Designing a minibinder against probable S-methyl-5'-thioinosine phosphorylase

How does a small helical protein cover a surface that is partly greasy and partly polar? Our site, on probable S-methyl-5'-thioinosine phosphorylase, mixes hydrophobic side chains with charges and exposed backbone, and any polar group that gives up water needs a new partner.

The target sequence: MTVYAIIGGTGLTQLEGLNIRQSLPMNTPYGAPSGEIQIGDYAGREVMFLARHGHPHRLPPHQVNYRANIWALKQAGAEAILAVNAVGGIHPAMGTGHFCVPHDLVDYTSGRQHTFFADDLEEVTHIDFSYPYSEALRVRLVAALAAEGCAFSDRGVYACTQGPRLETVAEIIRLERDGCDIVGMTGMPEAALARELELEYACLALVVNPAAGKSTAVITMAEIEQALRDGMGKVKATLARVLSAS

The starting binder, 65 residues long: MSIFELARPFIQASNRIFEASGGNPKSPIFREGIRRLEILRRRARESGNYEEAKREVEELAEKYR

This is the structural model for those sequences.
């Protein structure tokens, strides 16, 4: 039986419906995780949950300790991670409220701690990262989204930017030229770190705003918050369906 | 016993190994201890004998006191 962990993003700082049996206070060699790992029953099985930005939401994307989070989940016994990310839509089919299960990514971040293997000069480790997401997990997420009747894309390229400011119109034009379909700030180094520890990893992305220049309206935090509120019920139902089908 | 009941023993063992290393993840003590711990994790998953796995993890952690 696969041990699932859910990493909640913006708008998902608690997993409503999780009957918590344990909360694991954590120390790691890589510092403090974003919070305690919550273990309990959800959708008829035990799962782990970690709020990427903390509870309450306090960590901006460039200050999340991704190494501590992934290390802690691995040591707790996680095997597969379902990561929830709020994103901007670049592709014209991916408007506010649309889901994406990305199949690939491009990392535009800088200065983040992106490997567990940086401090060992006796051995250099190069992981294979040709396909950054688990296809088996992606198939499960796609099936769950379809069964829930969500509007979604079963593929896409995730552009991970440094943040915390939103992107310029020129930056989004560059990302689009590079082949990116959605833009967020929290997809890397999380996916690569999961691969380094041999964890299966996939992303459930919720589009919460059009990317810069993709709408004539000014992007507001109120509109983003509304999109999160409107979409989180579907996020939770989708995750529940993945777990109950296992 | 479910595999989730191993979460706390494994975390405690990894923290003990780190403390014994002098707080240094580059240390041979840390690297060897974590390697041993991963072997126990893999064995537990393959066998499904989580009561034995818990005992083995706790025994490993005691070696680093």
């Amino acid at each position: 039986m696969t041990v699932y962990a859910i990493i909640g993003g913006t708008g998902l700082t608690q997993l409503e419906g999780l009957n918590i049996r344990q909360s694991l206070p954590m120390n790691t060699p890589y510092g403090a995780p974003s919070g305690e790992i919550q273990i309990g029953d959800y959708a008829g099985r035990e799962v782990m949950f970690l709020a990427r930005h903390g509870h309450p939401h306090r960590l901006p994307p460039h200050q999340v300790n991704y190494r501590a989070n992934i290390w802690a989940l691995k040591q707790a016994g996680a095997e597969a991670i379902l990561a929830v990310n709020a994103v901007g839509g670049i592709h014209p089919a991916m408007g506010t409220g649309h889901f994406c299960v990305p199949h690939d990514l491009v990392d535009y971040t800088s200065g983040r701690q992106h490997t567990f293997f940086a401090d060992d000069l006796e051995e250099v480790t190069h992981i294979d990262f040709s396909y950054p997401y688990s296809e088996a997990l992606r198939v499960r997420l796609v099936a769950a989204l379809a069964a829930e009747g969500c509007a979604f894309s079963d593929r896409g390229v995730y552009a991970c930017t440094q943040g915390p400011r939103l992107e310029t119109v020129a930056e989004i034009i560059r990302l689009e030229r590079d082949g990116c379909d959605i833009v967020g700030m929290t997809g890397m180094p999380e996916a690569a770190l999961a691969r380094e520890l041999e964890l299966e990893y996939a992303c459930l992305a919720l589009v919460v705003n059009p990317a810069a220049g993709k709408s004539t309206a000014v992007i507001t935090m109120a509109e983003i918050e509304q999109a999160l509120r409107d979409g989180m019920g579907k996020v939770k139902a989708t995750l529940a369906r993945v777990l109950s089908a296992s | 016993m479910s595999i989730f009941e191993l979460a706390r023993p494994f975390i405690q063992a990894s923290n003990r190994i780190f403390e014994a290393s002098g707080g240094n993840p580059k240390s041979p003590i840390f690297r060897e201890g974590i390697r041993r711990l991963e072997i126990l994790r893999r064995r537990a998953r393959e066998s499904g004998n989580y009561e034995e796995a818990k005992r083995e993890v706790e025994e490993l952690a005691e070696k680093y006191r």

Nothing here is measured: the structures are computed, and every verdict on binding is inferred from them.

At the start, the binder's first helix lays Phe4 against the target's strand residues Val3, Ile39 and Met48, and Ile11 against its Leu24 and Met26. The second helix meets the target's helical Trp71, Lys74 and Gln75. We compare each mutant with the template, the best design so far, and carry a substitution forward only when it scores above that design.

1. I34F scores below the starting design. Ile34, in the second helix, rests against the target's Trp71. Phenylalanine keeps that contact and reaches the target's Gln75, but binder Ile11 loses its own contact with Gln75, so the ring may be disturbing its neighbours.

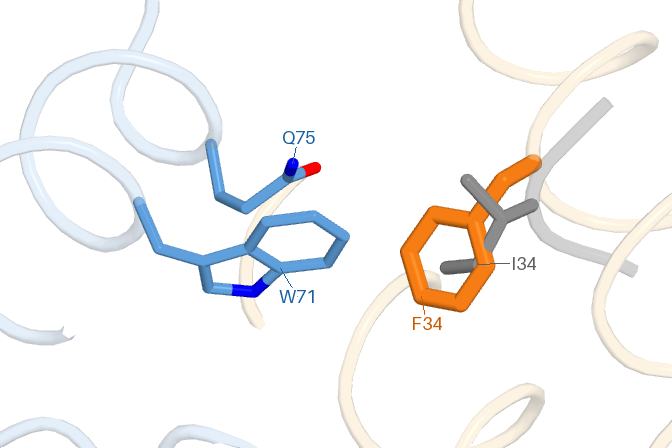
I34F beside target Trp71 and Gln75, with the old side chain in gray, the new one in orange and target residues in blue. These views use one predicted model apiece and draw its polar contacts as dashes; the text counts only contacts that most of the models share.

2. A7L gives a poorer predicted binder. In the first helix, Ala7 touches the target's Ala76, whereas leucine meets its Val3 and Gly77. Some contacts form nearby, but binder Phe4 loses its backbone hydrogen bond to target Gln22, and binder Arg8 and Ile11 each lose packing. Leucine perhaps fits only by shifting the helix.

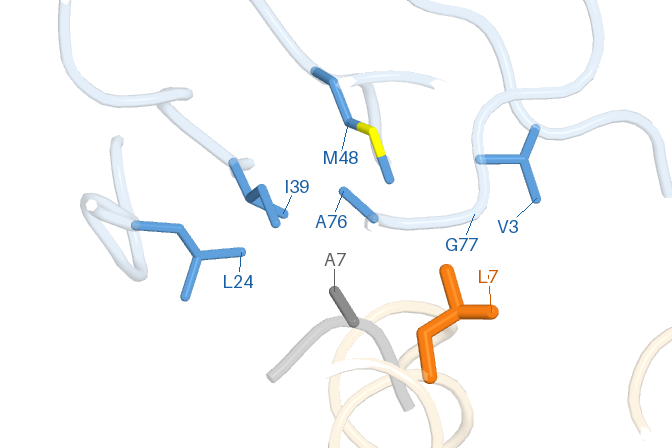
A7L among target Val3, Ile39, Met48, Ala76 and Gly77.

3. With R41V, predicted affinity decreases sharply. From the second helix, Arg41 hydrogen-bonds to the backbone of target Lys74 and Gln75, and to the Gln75 side chain. Valine's short side chain can do none of this, which may be why the mutant cannot be placed reliably on the target.

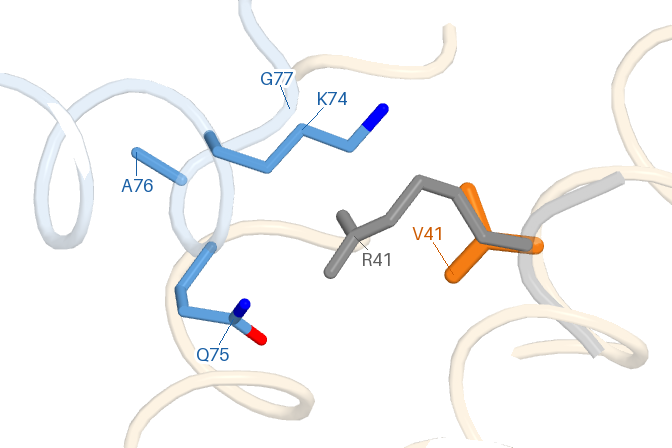
R41V laid onto the earlier design's pose, near target Lys74 and Gln75.

4. F4L scores below the template. Leucine retains most of the ring's contacts on the target's strands, including Val3, Ile39 and Met48, but no longer reaches Val47. The smaller side chain probably fills this patch less completely.

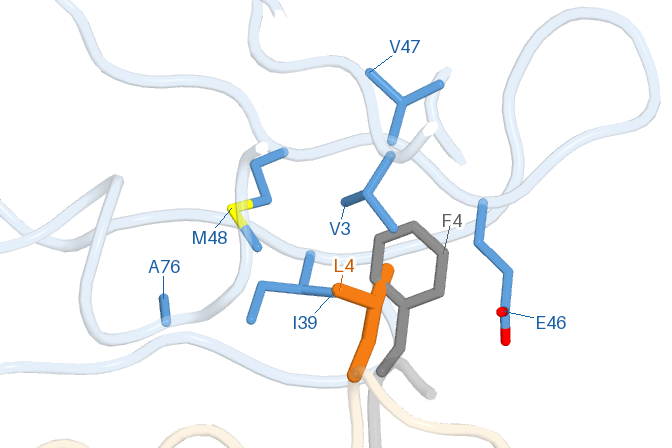
F4L against target Val3, Ile39, Val47 and Met48.

5. F4Y is a better predicted binder and becomes the template. Tyrosine preserves phenylalanine's packing and adds hydrogen bonds to the backbone of the target's own Tyr4 and Glu46. A hydroxyl that finds polar partners at the edge of a greasy patch plausibly explains the gain, even though binder Ile11 loses contact with target Gln75.

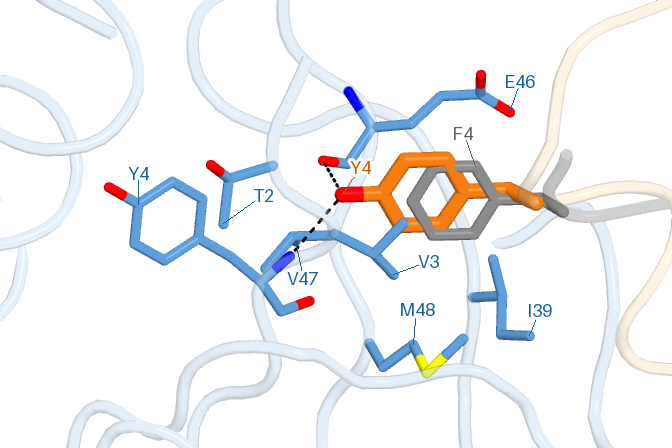
F4Y with target Val3, Tyr4, Ile39, Glu46 and Met48.

6. S2L scores far below the template. Ser2, in the loop before the first helix, hydrogen-bonds to target Glu46, which leucine merely grazes. Binder Tyr4 also loses its new hydrogen bonds and its contact with target Val3, suggesting that serine helps seat this end of the helix.

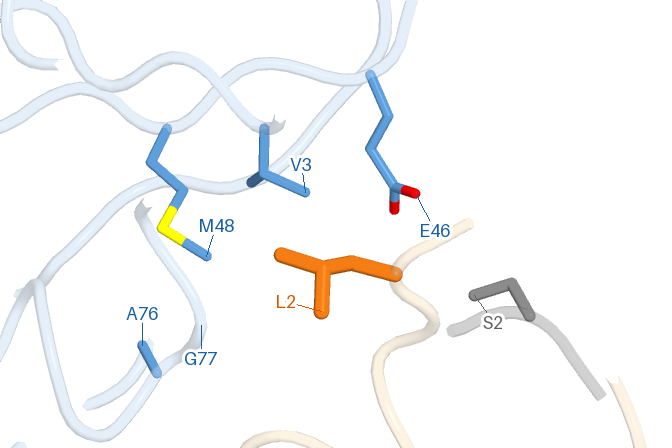
S2L near target Val3 and Glu46, with the old binder laid onto the new pose.

7. R31Q leaves predicted affinity about the same, so arginine stays. In this template, Arg31 of the second helix only brushes the target's Asp119 and Asp120, and glutamine finds no lasting partner. There seems to be little here to lose.

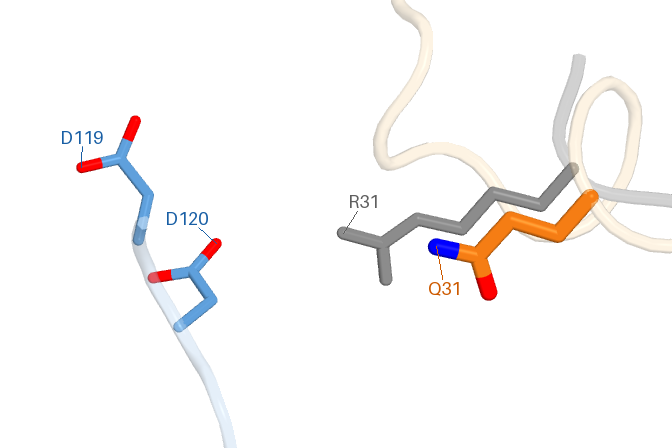
R31Q opposite target Asp119 and Asp120.

8. With A7I, predicted affinity increases, and we carry the substitution forward. Position 7 trades the target's Ala76 for its Ile39 and Met48. Binder Tyr4 shifts from the target's Ile39 and Tyr4 to its Met1, Thr2 backbone and Arg45, while binder Ser2 loses its bond to target Glu46. Why does isoleucine differ from leucine? Branching next to the backbone may steer it toward the hydrophobic strand residues, although the two substitutions are made on different templates.

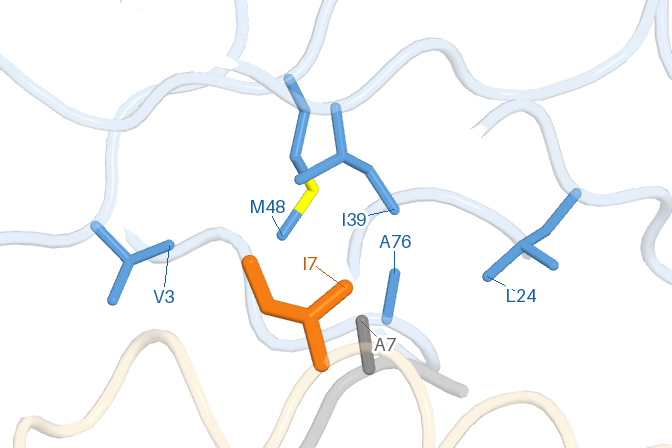
A7I among target Val3, Leu24, Ile39, Met48 and Ala76.

9. R8T scores above the template and replaces it. In the first helix, both arginine and threonine hydrogen-bond to target Gln22 and lie against Gln22 and Leu24, so the local contacts do not explain the difference. Farther along, binder Asn15 gains a hydrogen bond to target Asn27, which may contribute. A shorter side chain may also cost less to hold still.

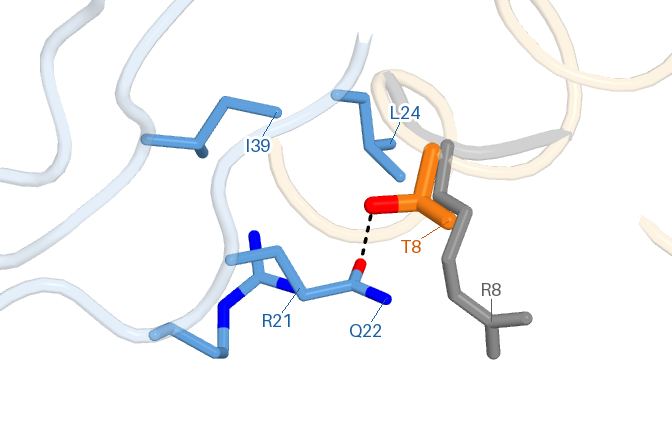
R8T beside target Arg21, Gln22 and Leu24.

10. I34F, now on a template carrying F4Y, A7I and R8T, gives a far poorer predicted binder. Again the ring adds target Gln75 to its contact with Trp71. Binder Phe30 and Ser14 lose their packing against Trp71 and Gln75 respectively, and binder Asn15 loses its bond to target Asn27. Despite new packing along the target's loop, the extra bulk appears to displace useful neighbours.

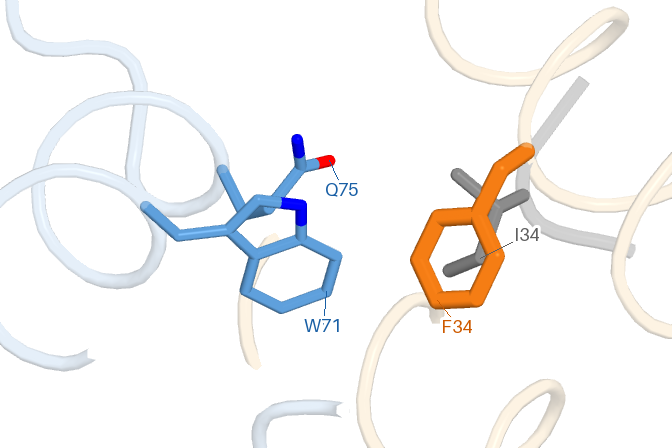
I34F next to target Trp71 and Gln75.

11. Predicted affinity decreases steeply with R41H. The template's Arg41 hydrogen-bonds to the backbone of target Gln75, while histidine simply leans on target Gly77. The salt bridge that binder Arg31 makes to target Asp120 in this template also goes. Histidine can donate hydrogen bonds, but probably lacks the reach.

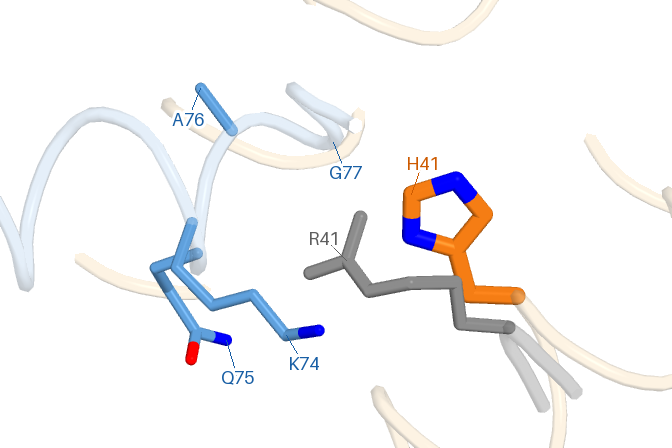
R41H with target Lys74, Gln75, Ala76 and Gly77.

12. R41L scores far below the template. No dependable bound arrangement emerges, so we have no new contacts to read. Leucine offers hydrocarbon, as arginine's stem does, but no side-chain donor for the backbone of target Gln75, which is the likely problem.

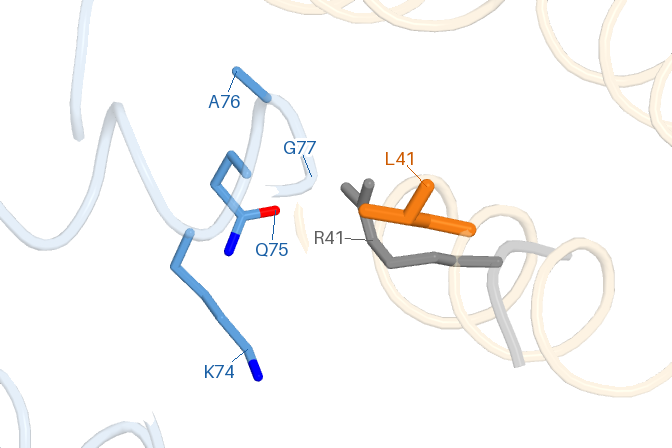
R41L laid onto the earlier design's pose, beside target Gln75 and Gly77.

13. R41E is a much poorer predicted binder. Glutamate gives up the bond to target Gln75 and hardly reaches Gly77, and new contacts from binder Phe10 and Arg45 do not compensate. The end of a helix exposes carbonyl oxygens, so this part of the target should suit a long, positive donor much more than a carboxylate.

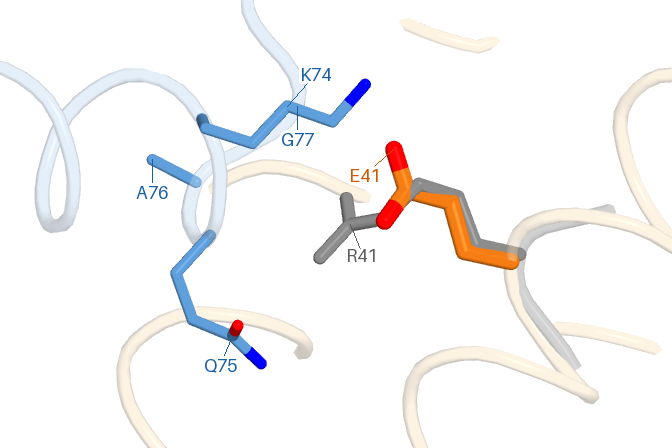
R41E facing target Lys74, Gln75 and Gly77.

14. I7W brings a large decrease in predicted affinity. Tryptophan keeps isoleucine's contacts with target Ile39 and Met48 and adds Val3. Binder Tyr4, however, leaves the target's Met1, Thr2 and Val3 for its Arg21 and Ile39. The two rings seem to compete for the same space.

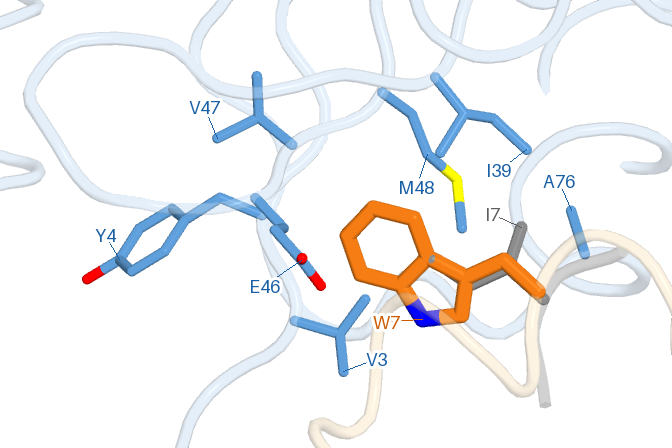
I7W among target Val3, Ile39, Glu46 and Met48.

15. F18Y scores about level with the template, which keeps phenylalanine. Either ring, late in the first helix, lies against target Asn27. Unlike at position 4, the hydroxyl gains no hydrogen bond to the target, which probably explains the tie.

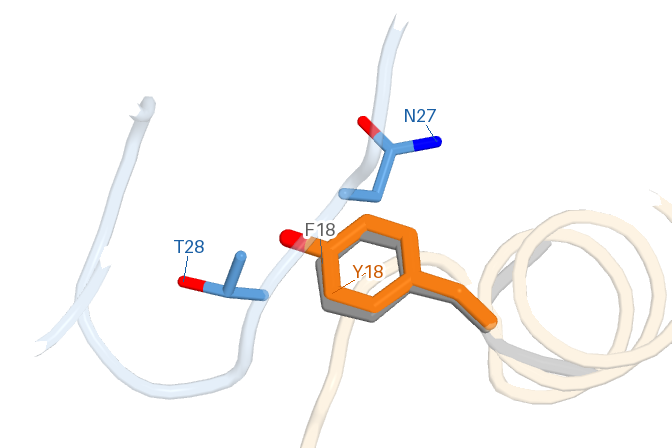
F18Y beside target Asn27 and Thr28.

16. With F18R, predicted affinity decreases greatly. The ring that lies on target Asn27 is gone, and the binder's placement becomes uncertain. A flexible, charged side chain may be a poor replacement for an aromatic face against this loop.

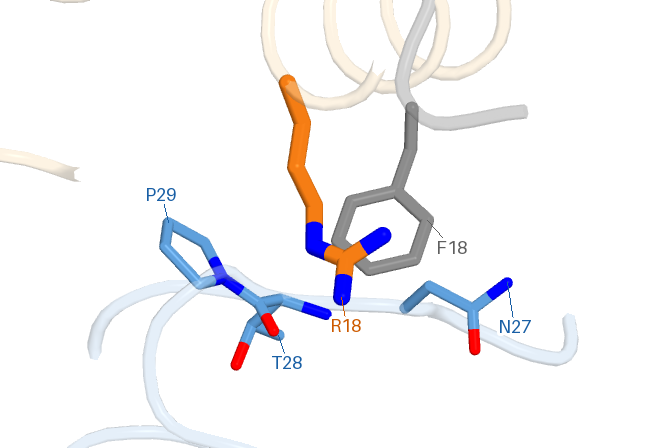
R18 of the F18R mutant near target Asn27, Thr28 and Pro29.

17. F18K gives a far poorer predicted binder. Once more the ring's contact with target Asn27 gives way to a complex too uncertain to interpret. Position 18 appears to prefer an aromatic side chain, though we cannot separate losing the ring from adding a positive charge.

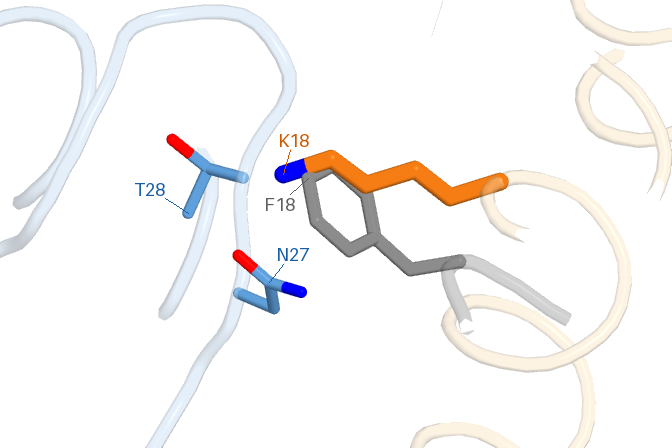
F18K alongside target Asn27 and Thr28.

The best design overall carries F4Y, A7I and R8T. It scores far above the start, and its interface is predicted with confidence.

Its sequence: MSIYELITPFIQASNRIFEASGGNPKSPIFREGIRRLEILRRRARESGNYEEAKREVEELAEKYR

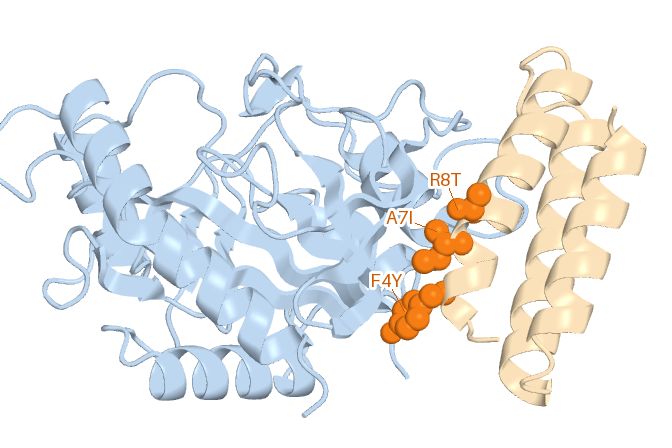
The whole final complex, with the target in pale blue, the binder in pale orange, and the side chains from F4Y, A7I and R8T as orange spheres.

So what does this target want? On the binder's first helix, the predictions favor tyrosine at position 4, combining packing with a hydrogen bond to the target's backbone. They favor isoleucine at 7, against target Ile39 and Met48, and threonine at 8, beside target Gln22. At 18, either phenylalanine or tyrosine serves. Binder Ile11, Asn15 and Phe30 also sit in the modelled interface, but no mutant tests them.

On the second helix, the predictions favor isoleucine over phenylalanine at 34, against target Trp71, and strongly favor arginine at 41, where its long side chain donates a hydrogen bond to the backbone of target Gln75.

They argue against leucine at binder positions 2, 4 and 7, tryptophan at 7, arginine or lysine at 18, and every replacement tried at 41. A larger side chain can touch more of this target and still give a poorer predicted binder, so we should always check what its neighbours lose.